Engineer: The target is a sulfotransferase from Mesorhizobium, possibly one domain of it: MPGARFIISTRDGRDVVASLNKRYDDPEKSFARWVRDTAASKSCIERGDSLVWRYEDFISNPPDSLRSVCDFIGVTFRPEMLDYHEKPVIWGRQRSVRTEHSLRRWSLVNQPITDYRGIWRTNLPQGMEERFATGEARELMTFFGYGH

The starting design is a 73-residue minibinder: QLSEDDTADVELKMANGRTITVRLSKPLAEKLKNVPMVGQSDSDDDEEEVVDLSAAGGPSDLAKLMMYLSAYV

Where do they meet?

Analyst: The binder's third strand pairs with the target strand around Ile7. Its second helix lies against a hydrophobic patch including target Phe58, Val69 and Tyr84, and an acidic binder loop runs near target Arg23, Arg33 and Arg105. All structures and changes in binding here are computed, not measured.

Engineer: Following P36E and S41D, how does binding compare with the starting design?

Analyst: It is predicted to be better, so this becomes the working design. Binder Glu36, in the third strand, keeps proline's backbone bond to target Ile7 and adds one to Arg5, plausibly because glutamate has the backbone NH that proline lacks. In the loop, Asp41 keeps serine's backbone bond to target Arg33 and brings negative charge to a basic area. Either edit could be responsible.

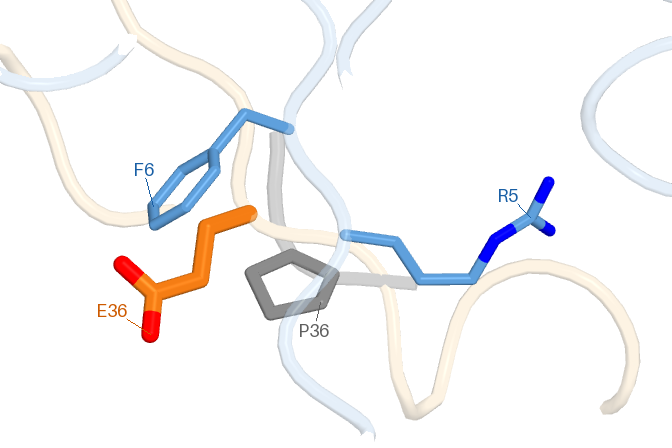
P36E near target Arg5 and Phe6, with the old side chain gray, the new one orange and target residues blue. Dashes in these pictures mark polar contacts in a single prediction; the text follows the consensus of the predictions, so the two can differ.

Engineer: Do M37W and V38F compromise binding relative to the working design?

Analyst: No, they are predicted to match it, and neither is kept. Binder Trp37 rests on target Ile7 as methionine does. Phe38 retains valine's backbone pairing and its contact with target Phe6 and Cys44, so the extra bulk on this strand seems to add little.

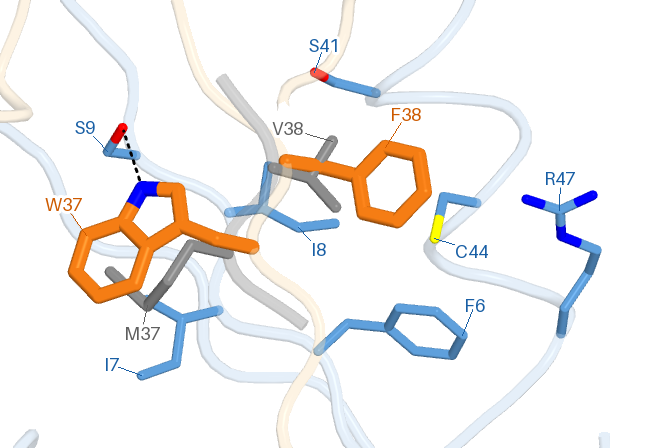
V38F and M37W with target Phe6, Ile7, Ser9 and Cys44.

Engineer: Do E49F and Y72R weaken the interaction?

Analyst: No, the modelled interaction is essentially unaffected. In the binder's fourth strand, Glu49 only grazes target Ser96, while phenylalanine reaches Val97. Near the binder's C-terminus, Arg72 keeps its backbone bond to target Arg11 but trades Val16 for Ser19 and approaches the like-charged Arg105. Gains and losses may cancel, and the working design stands.

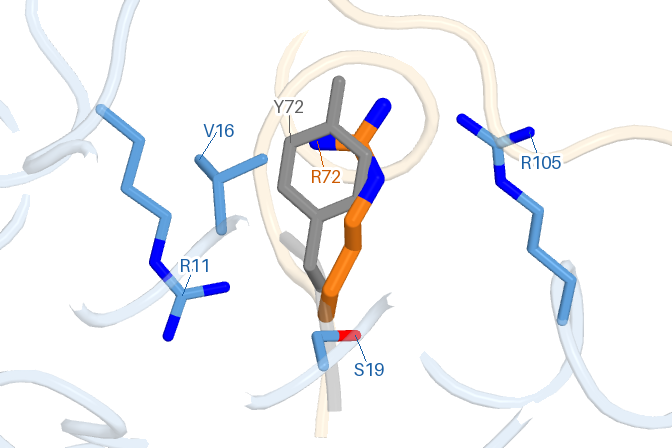
Y72R among target Arg11, Val16, Ser19 and Arg105.

Engineer: Could D46I and V73M cost the binder some grip?

Analyst: No, the predicted grip stays as before, and the pair is set aside. Binder loop position 46 has no stable partner either way. The terminal Val73 bonds through its backbone to target Ser19 and touches Leu108 and Tyr116, whereas methionine only brushes the surface, a loss that apparently matters little.

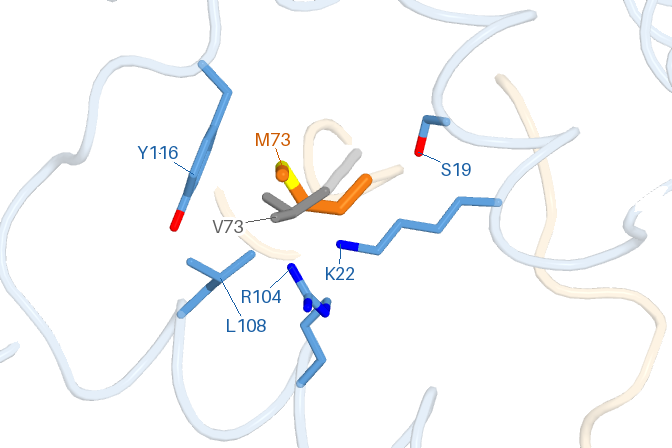
V73M near target Ser19, Arg104, Leu108 and Tyr116.

Engineer: Is binding worse or better with E36W and D45R?

Analyst: Neither in the prediction, so nothing carries forward. Binder Trp36 adds contact with target Met1 and keeps the backbone bonds to Arg5 and Ile7, suggesting that those matter more than the side chain. Loop residue Asp45 scarcely meets target Arg23, and its replacement sits near Arg105 without evident penalty.

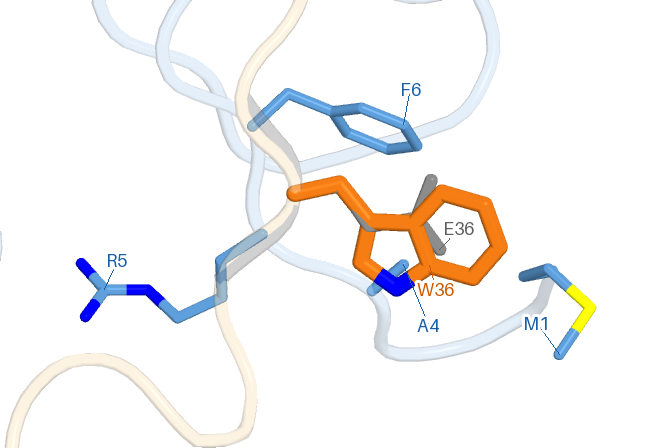
E36W beside target Met1, Arg5 and Phe6.

Engineer: With V50T and A56Y, how does the binder compare?

Analyst: It is expected to bind comparably, and the working design stays. Binder Val50, in the fourth strand, skims target Gln94, while threonine pairs backbones with Ser96. In the following loop, Tyr56 extends alanine's contact with target Lys87 to Pro88. These additions bring no clear gain.

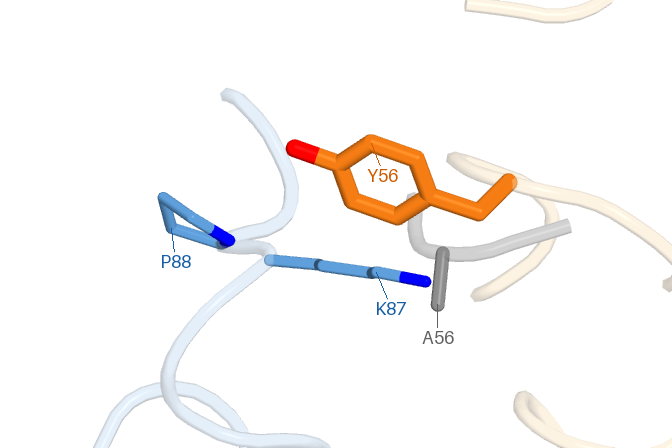
A56Y next to target Lys87 and Pro88.

Engineer: Do Q40R and D45E compromise binding?

Analyst: No, predicted binding matches the working design, which remains. Binder loop residue Gln40 lies against target Val16 and Asp37, whereas arginine makes only glancing contacts. Glu45 gives up aspartate's faint touch on target Arg23. Neither lost contact seems essential here.

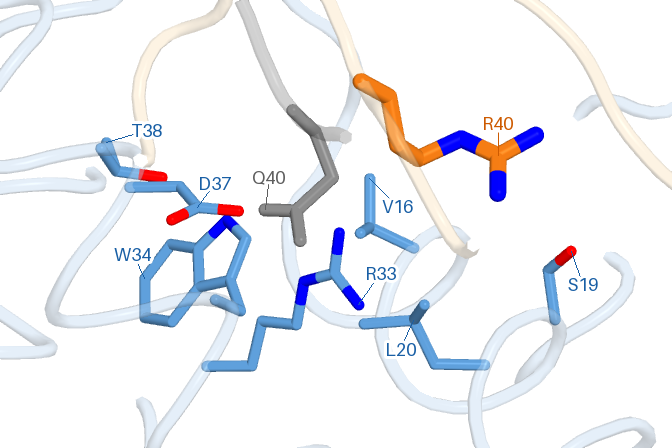
Q40R near target Val16, Leu20 and Asp37.

Engineer: Do Q40Y and A63V weaken the interaction?

Analyst: No, it is computed to be about the same, so neither stays. Binder Tyr40 keeps glutamine's partners, adds target Thr10 and Trp34, and hydrogen-bonds to Thr38. In the second helix, Val63 extends alanine's contact with target Tyr84 to Leu66 and Met81. The contacts don't explain why this fuller fit gains nothing.

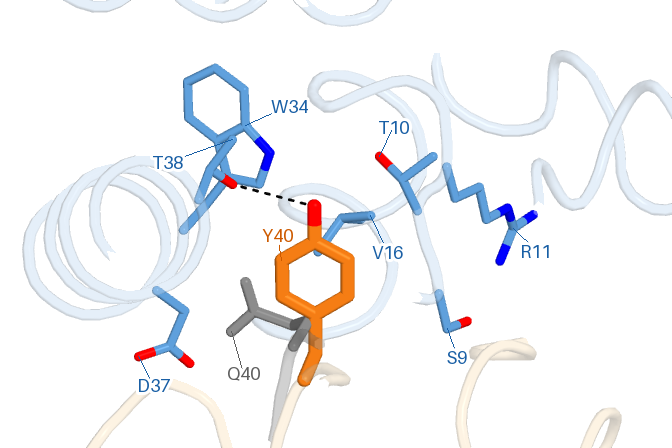
Q40Y among target Thr10, Val16, Trp34, Asp37 and Thr38.

Engineer: Could D52E and L62E cost some grip?

Analyst: Yes, the modelled grip loosens, and both are dropped. Binder Leu62, in the second helix, nestles against target Leu66, Val69 and Ile73, while glutamate leaves them for Met81. Putting a charge in that greasy patch is the likely cost, since Glu52 in the fourth strand actually improves on aspartate's light contacts, reaching target Val89, Trp91 and Trp106.

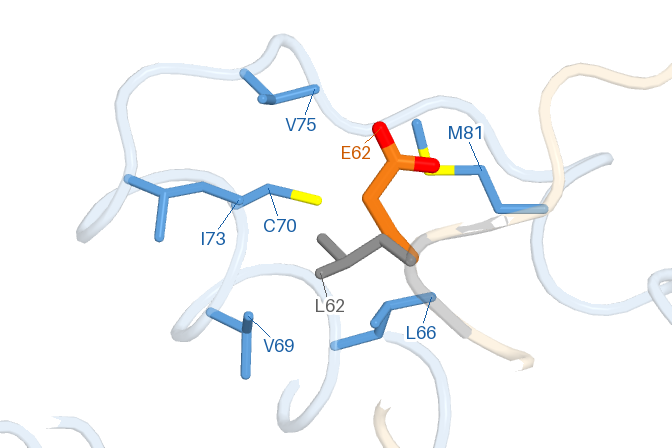
L62E with target Leu66, Val69, Ile73 and Met81.

Engineer: Is binding worse or better with S43G and Y68Q?

Analyst: Better, by the prediction, and this is the new working design. Binder Gly43 keeps serine's backbone bond to target Arg33 and may let the acidic loop settle more freely. In the second helix, Tyr68 leans on target Arg105 and Val109, whereas the slimmer glutamine meets Trp106. Binder Asp41 now lies against Arg105, and binder Ile20 against Trp106. Removing the ring may make room, though the edits aren't separated.

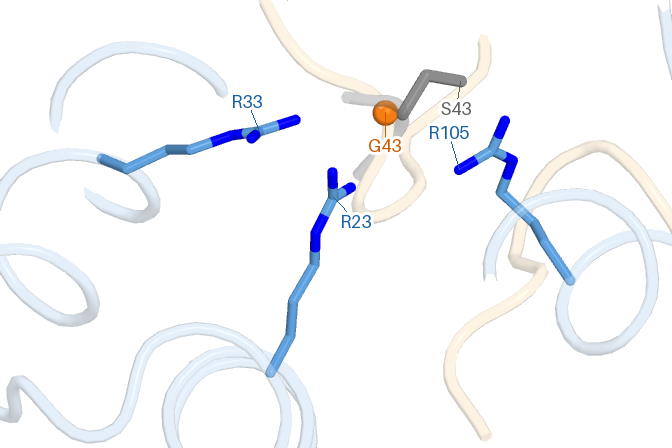
S43G near target Arg23, Arg33 and Arg105.

Engineer: Following V38I and M67L, how does binding compare?

Analyst: It is predicted to be worse, so both are discarded. Binder Ile38 keeps the strand pairing and contact with target Ile8, adding Phe6 and Cys44. In the second helix, Leu67 meets target Phe58 and Tyr84 just as methionine does. Binder Glu47 loses its salt bridge to target Arg105, but the edited positions show no obvious cause.

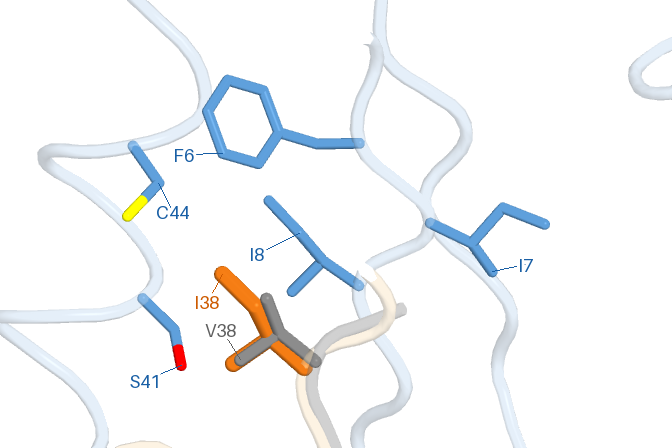
V38I with target Phe6, Ile7, Ile8 and Cys44.

Engineer: Do V35T and D44E compromise binding?

Analyst: Yes, in the model they do, and neither is kept. Binder Val35, in the third strand, touches target Arg5 and Ile7, while the more polar threonine retains only Ile7. Loop residue Asp44 forms a salt bridge with target Arg23 and a hydrogen bond with Tyr24, but the longer glutamate shifts its salt bridge to Lys29. Either change could hurt.

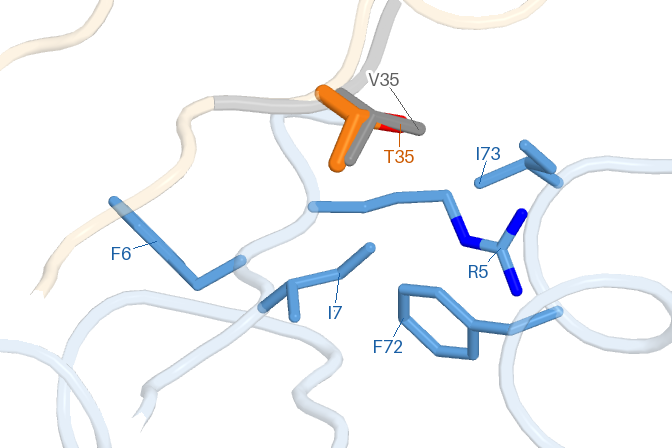
V35T near target Arg5, Ile7, Phe72 and Ile73.

Engineer: Do V38I and A55S weaken the interaction?

Analyst: No, the predicted interaction is essentially unchanged, as is the working design. Binder Ile38 again adds target Phe6 and Cys44. Loop residue Ala55 hardly reaches target Lys87 and Pro88, while serine bonds to the Ile90 backbone. Unless serine is compensating, this points to M67L as the trouble in the earlier V38I trial.

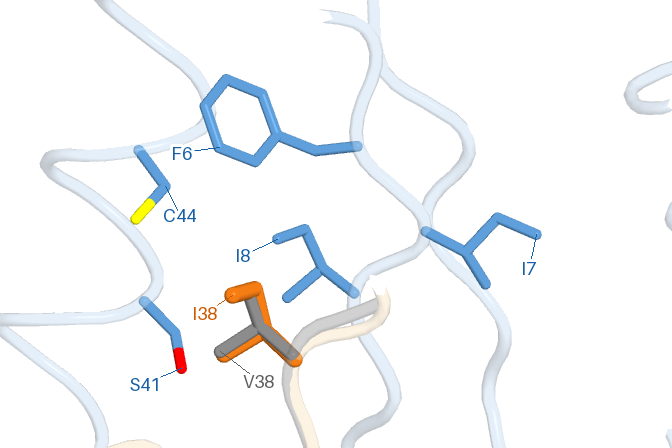
V38I beside target Phe6, Ile8 and Cys44.

Engineer: Could D41L and Y72F cost some grip?

Analyst: Yes, the grip is expected to loosen, so both go. Binder Leu41 touches target Trp106 but cannot keep aspartate's salt bridge to Arg105, and binder Asp42 loses its own as well. Phe72 largely lets go of tyrosine's partners, target Arg11, Val16, Ser19 and Leu20. Since an earlier design tolerates Arg72, I lean toward the lost charge as the cause.

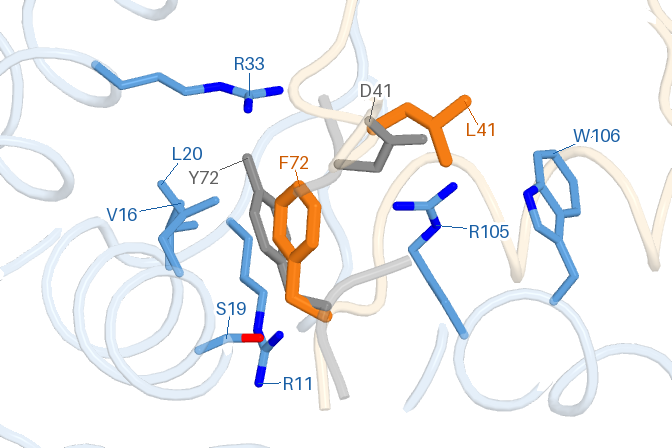
Y72F and D41L with target Arg11, Val16, Ser19, Arg105 and Trp106.

Engineer: Is binding worse or better with R18K and G39A?

Analyst: Worse, as computed, and the working design holds. In the binder's second strand, Arg18 sits near the like-charged target Arg105, while lysine has no lasting contact. Position 39, in the third strand, just brushes target Ser9 either way. Binder Gly43 and Asp44 lose hydrogen bonds, so alanine may disturb the adjoining loop, but that is uncertain.

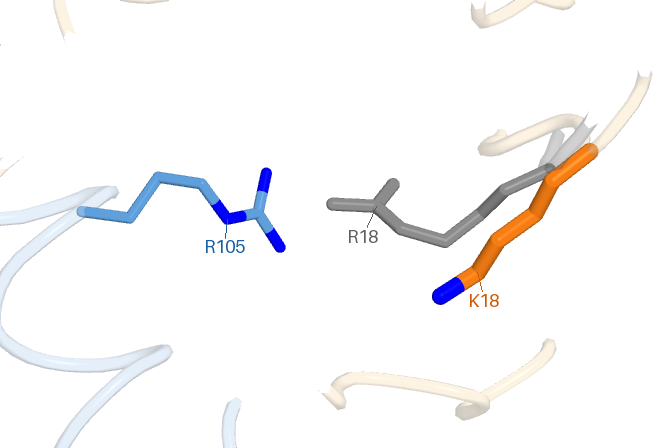
R18K near target Arg105.

Engineer: With E49W and L53A, how does the binder compare?

Analyst: It is predicted to bind far worse, and neither carries forward. In this working design, binder Glu49 hydrogen-bonds to target Ser102 and Trp106 and forms a salt bridge with Arg105. Tryptophan keeps only a nonpolar contact with Trp106. Binder loop residue Leu53 also covers Trp106, which alanine cannot reach. Both losses may count, and the earlier tolerance of Phe49 comes from a design without those glutamate bonds.

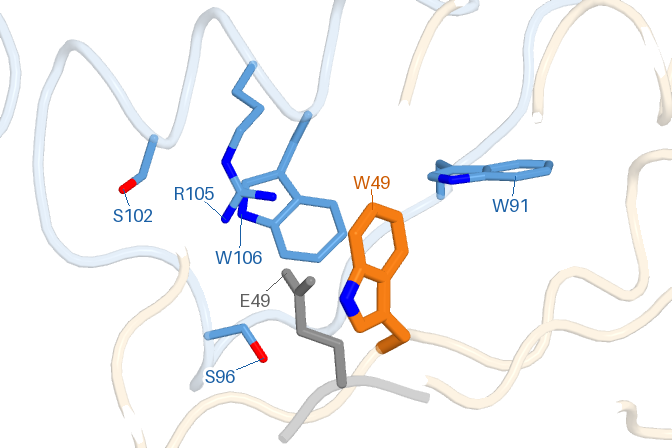
E49W among target Ser96, Ser102, Arg105 and Trp106.

Engineer: Do D45W and Q68W compromise binding?

Analyst: Yes, predicted binding falls, so they are left out. Binder Asp45 now has a salt bridge to target Arg36, which tryptophan forfeits. Trp68 spreads beyond glutamine's contact with target Trp106 to Arg105 and Val109, while binder Ile20 loses Trp106. That reverses changes seen with Y68Q and suggests crowding, though the lost charge may contribute.

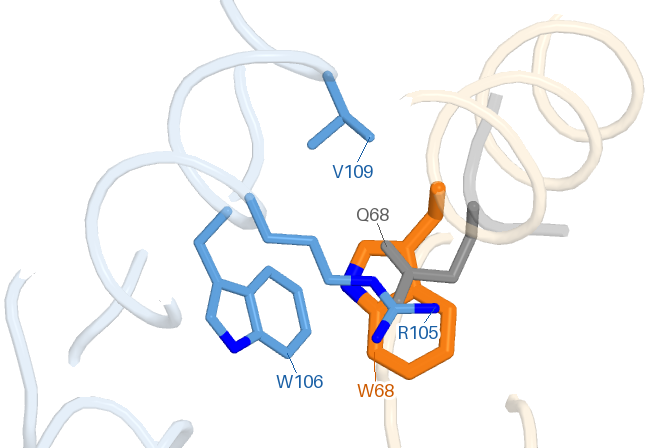
Q68W against target Arg105, Trp106 and Val109.

Engineer: Do M67L and Q68A weaken the interaction?

Analyst: Yes, the modelled interaction weakens, and neither is retained. Both binder helix positions keep their partners, target Phe58 and Tyr84 for Leu67 and Trp106 for Ala68, so the contacts explain little. Both trials with M67L fare worse, hinting that flexible methionine fits better than branched leucine, but alanine's share is unknown.

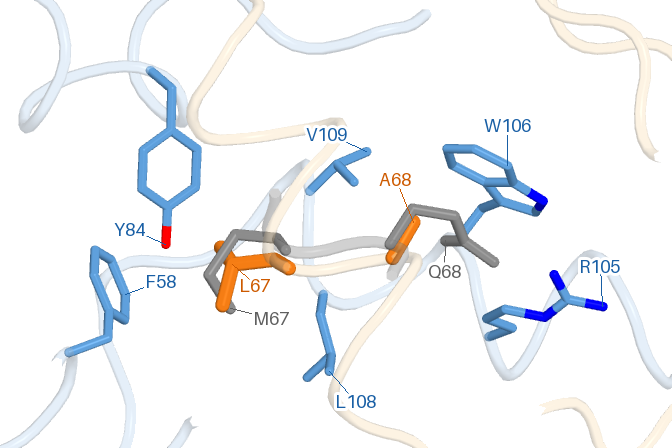
M67L and Q68A with target Phe58, Tyr84 and Trp106.

Engineer: Could A63R and A71L cost some grip?

Analyst: Yes, the predicted grip loosens greatly, and both are dropped. Binder Ala63 tucks against target Tyr84, and Ala71, just past the helix, against Arg105. Neither replacement holds a stable contact, and binder Asp41 loses its salt bridge to Arg105. An earlier design accepts Val63, so the problem may be arginine's length and charge, leucine's bulk, or both.

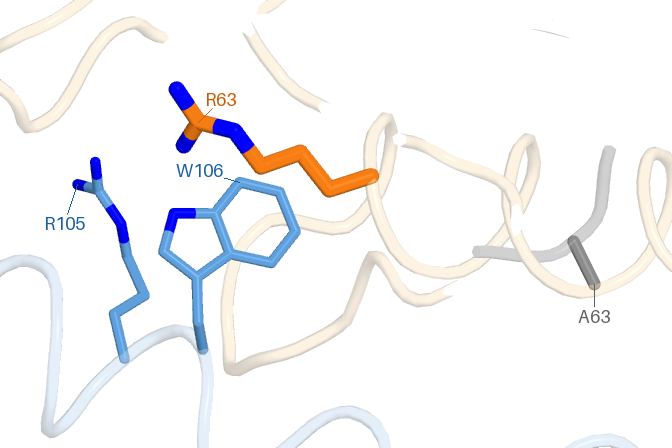
A63R near target Arg105 and Trp106, with the old binder laid onto the new pose.

Engineer: Which design is best overall?

Analyst: The one carrying P36E, S41D, S43G and Y68Q, predicted to bind far better than the start: QLSEDDTADVELKMANGRTITVRLSKPLAEKLKNVEMVGQDDGDDDEEEVVDLSAAGGPSDLAKLMMQLSAYV

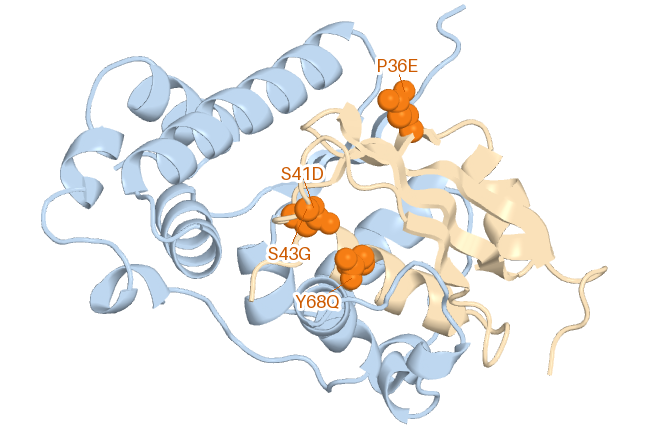
The whole final complex, with the target pale blue, the binder pale orange and side chains that differ from the start as orange spheres.

Engineer: What does this target want from a binder?

Analyst: Edits come in pairs, so single positions are inferences. The predictions favor backbone pairing with target Arg5, Ile7 and Ser9, using a residue other than proline at binder position 36. Larger side chains at 36 to 38 are tolerated without benefit. They also favor hydrophobic binder residues Val35, Leu62 and Met67 against the target's nonpolar surface, and Leu53 over target Trp106.

Around target Arg23, Arg36 and Arg105, they favor acidic binder residues, notably Asp41, Asp44, Asp45 and Glu49, with glycine at 39 and 43. Binder position 68 seems to suit a slim polar side chain, and 63 and 71 small ones. The things to avoid are charge in the hydrophobic patch, hydrophobic replacements for acids that form salt bridges, and extra bulk where the binder's helix meets target Arg105 and Trp106.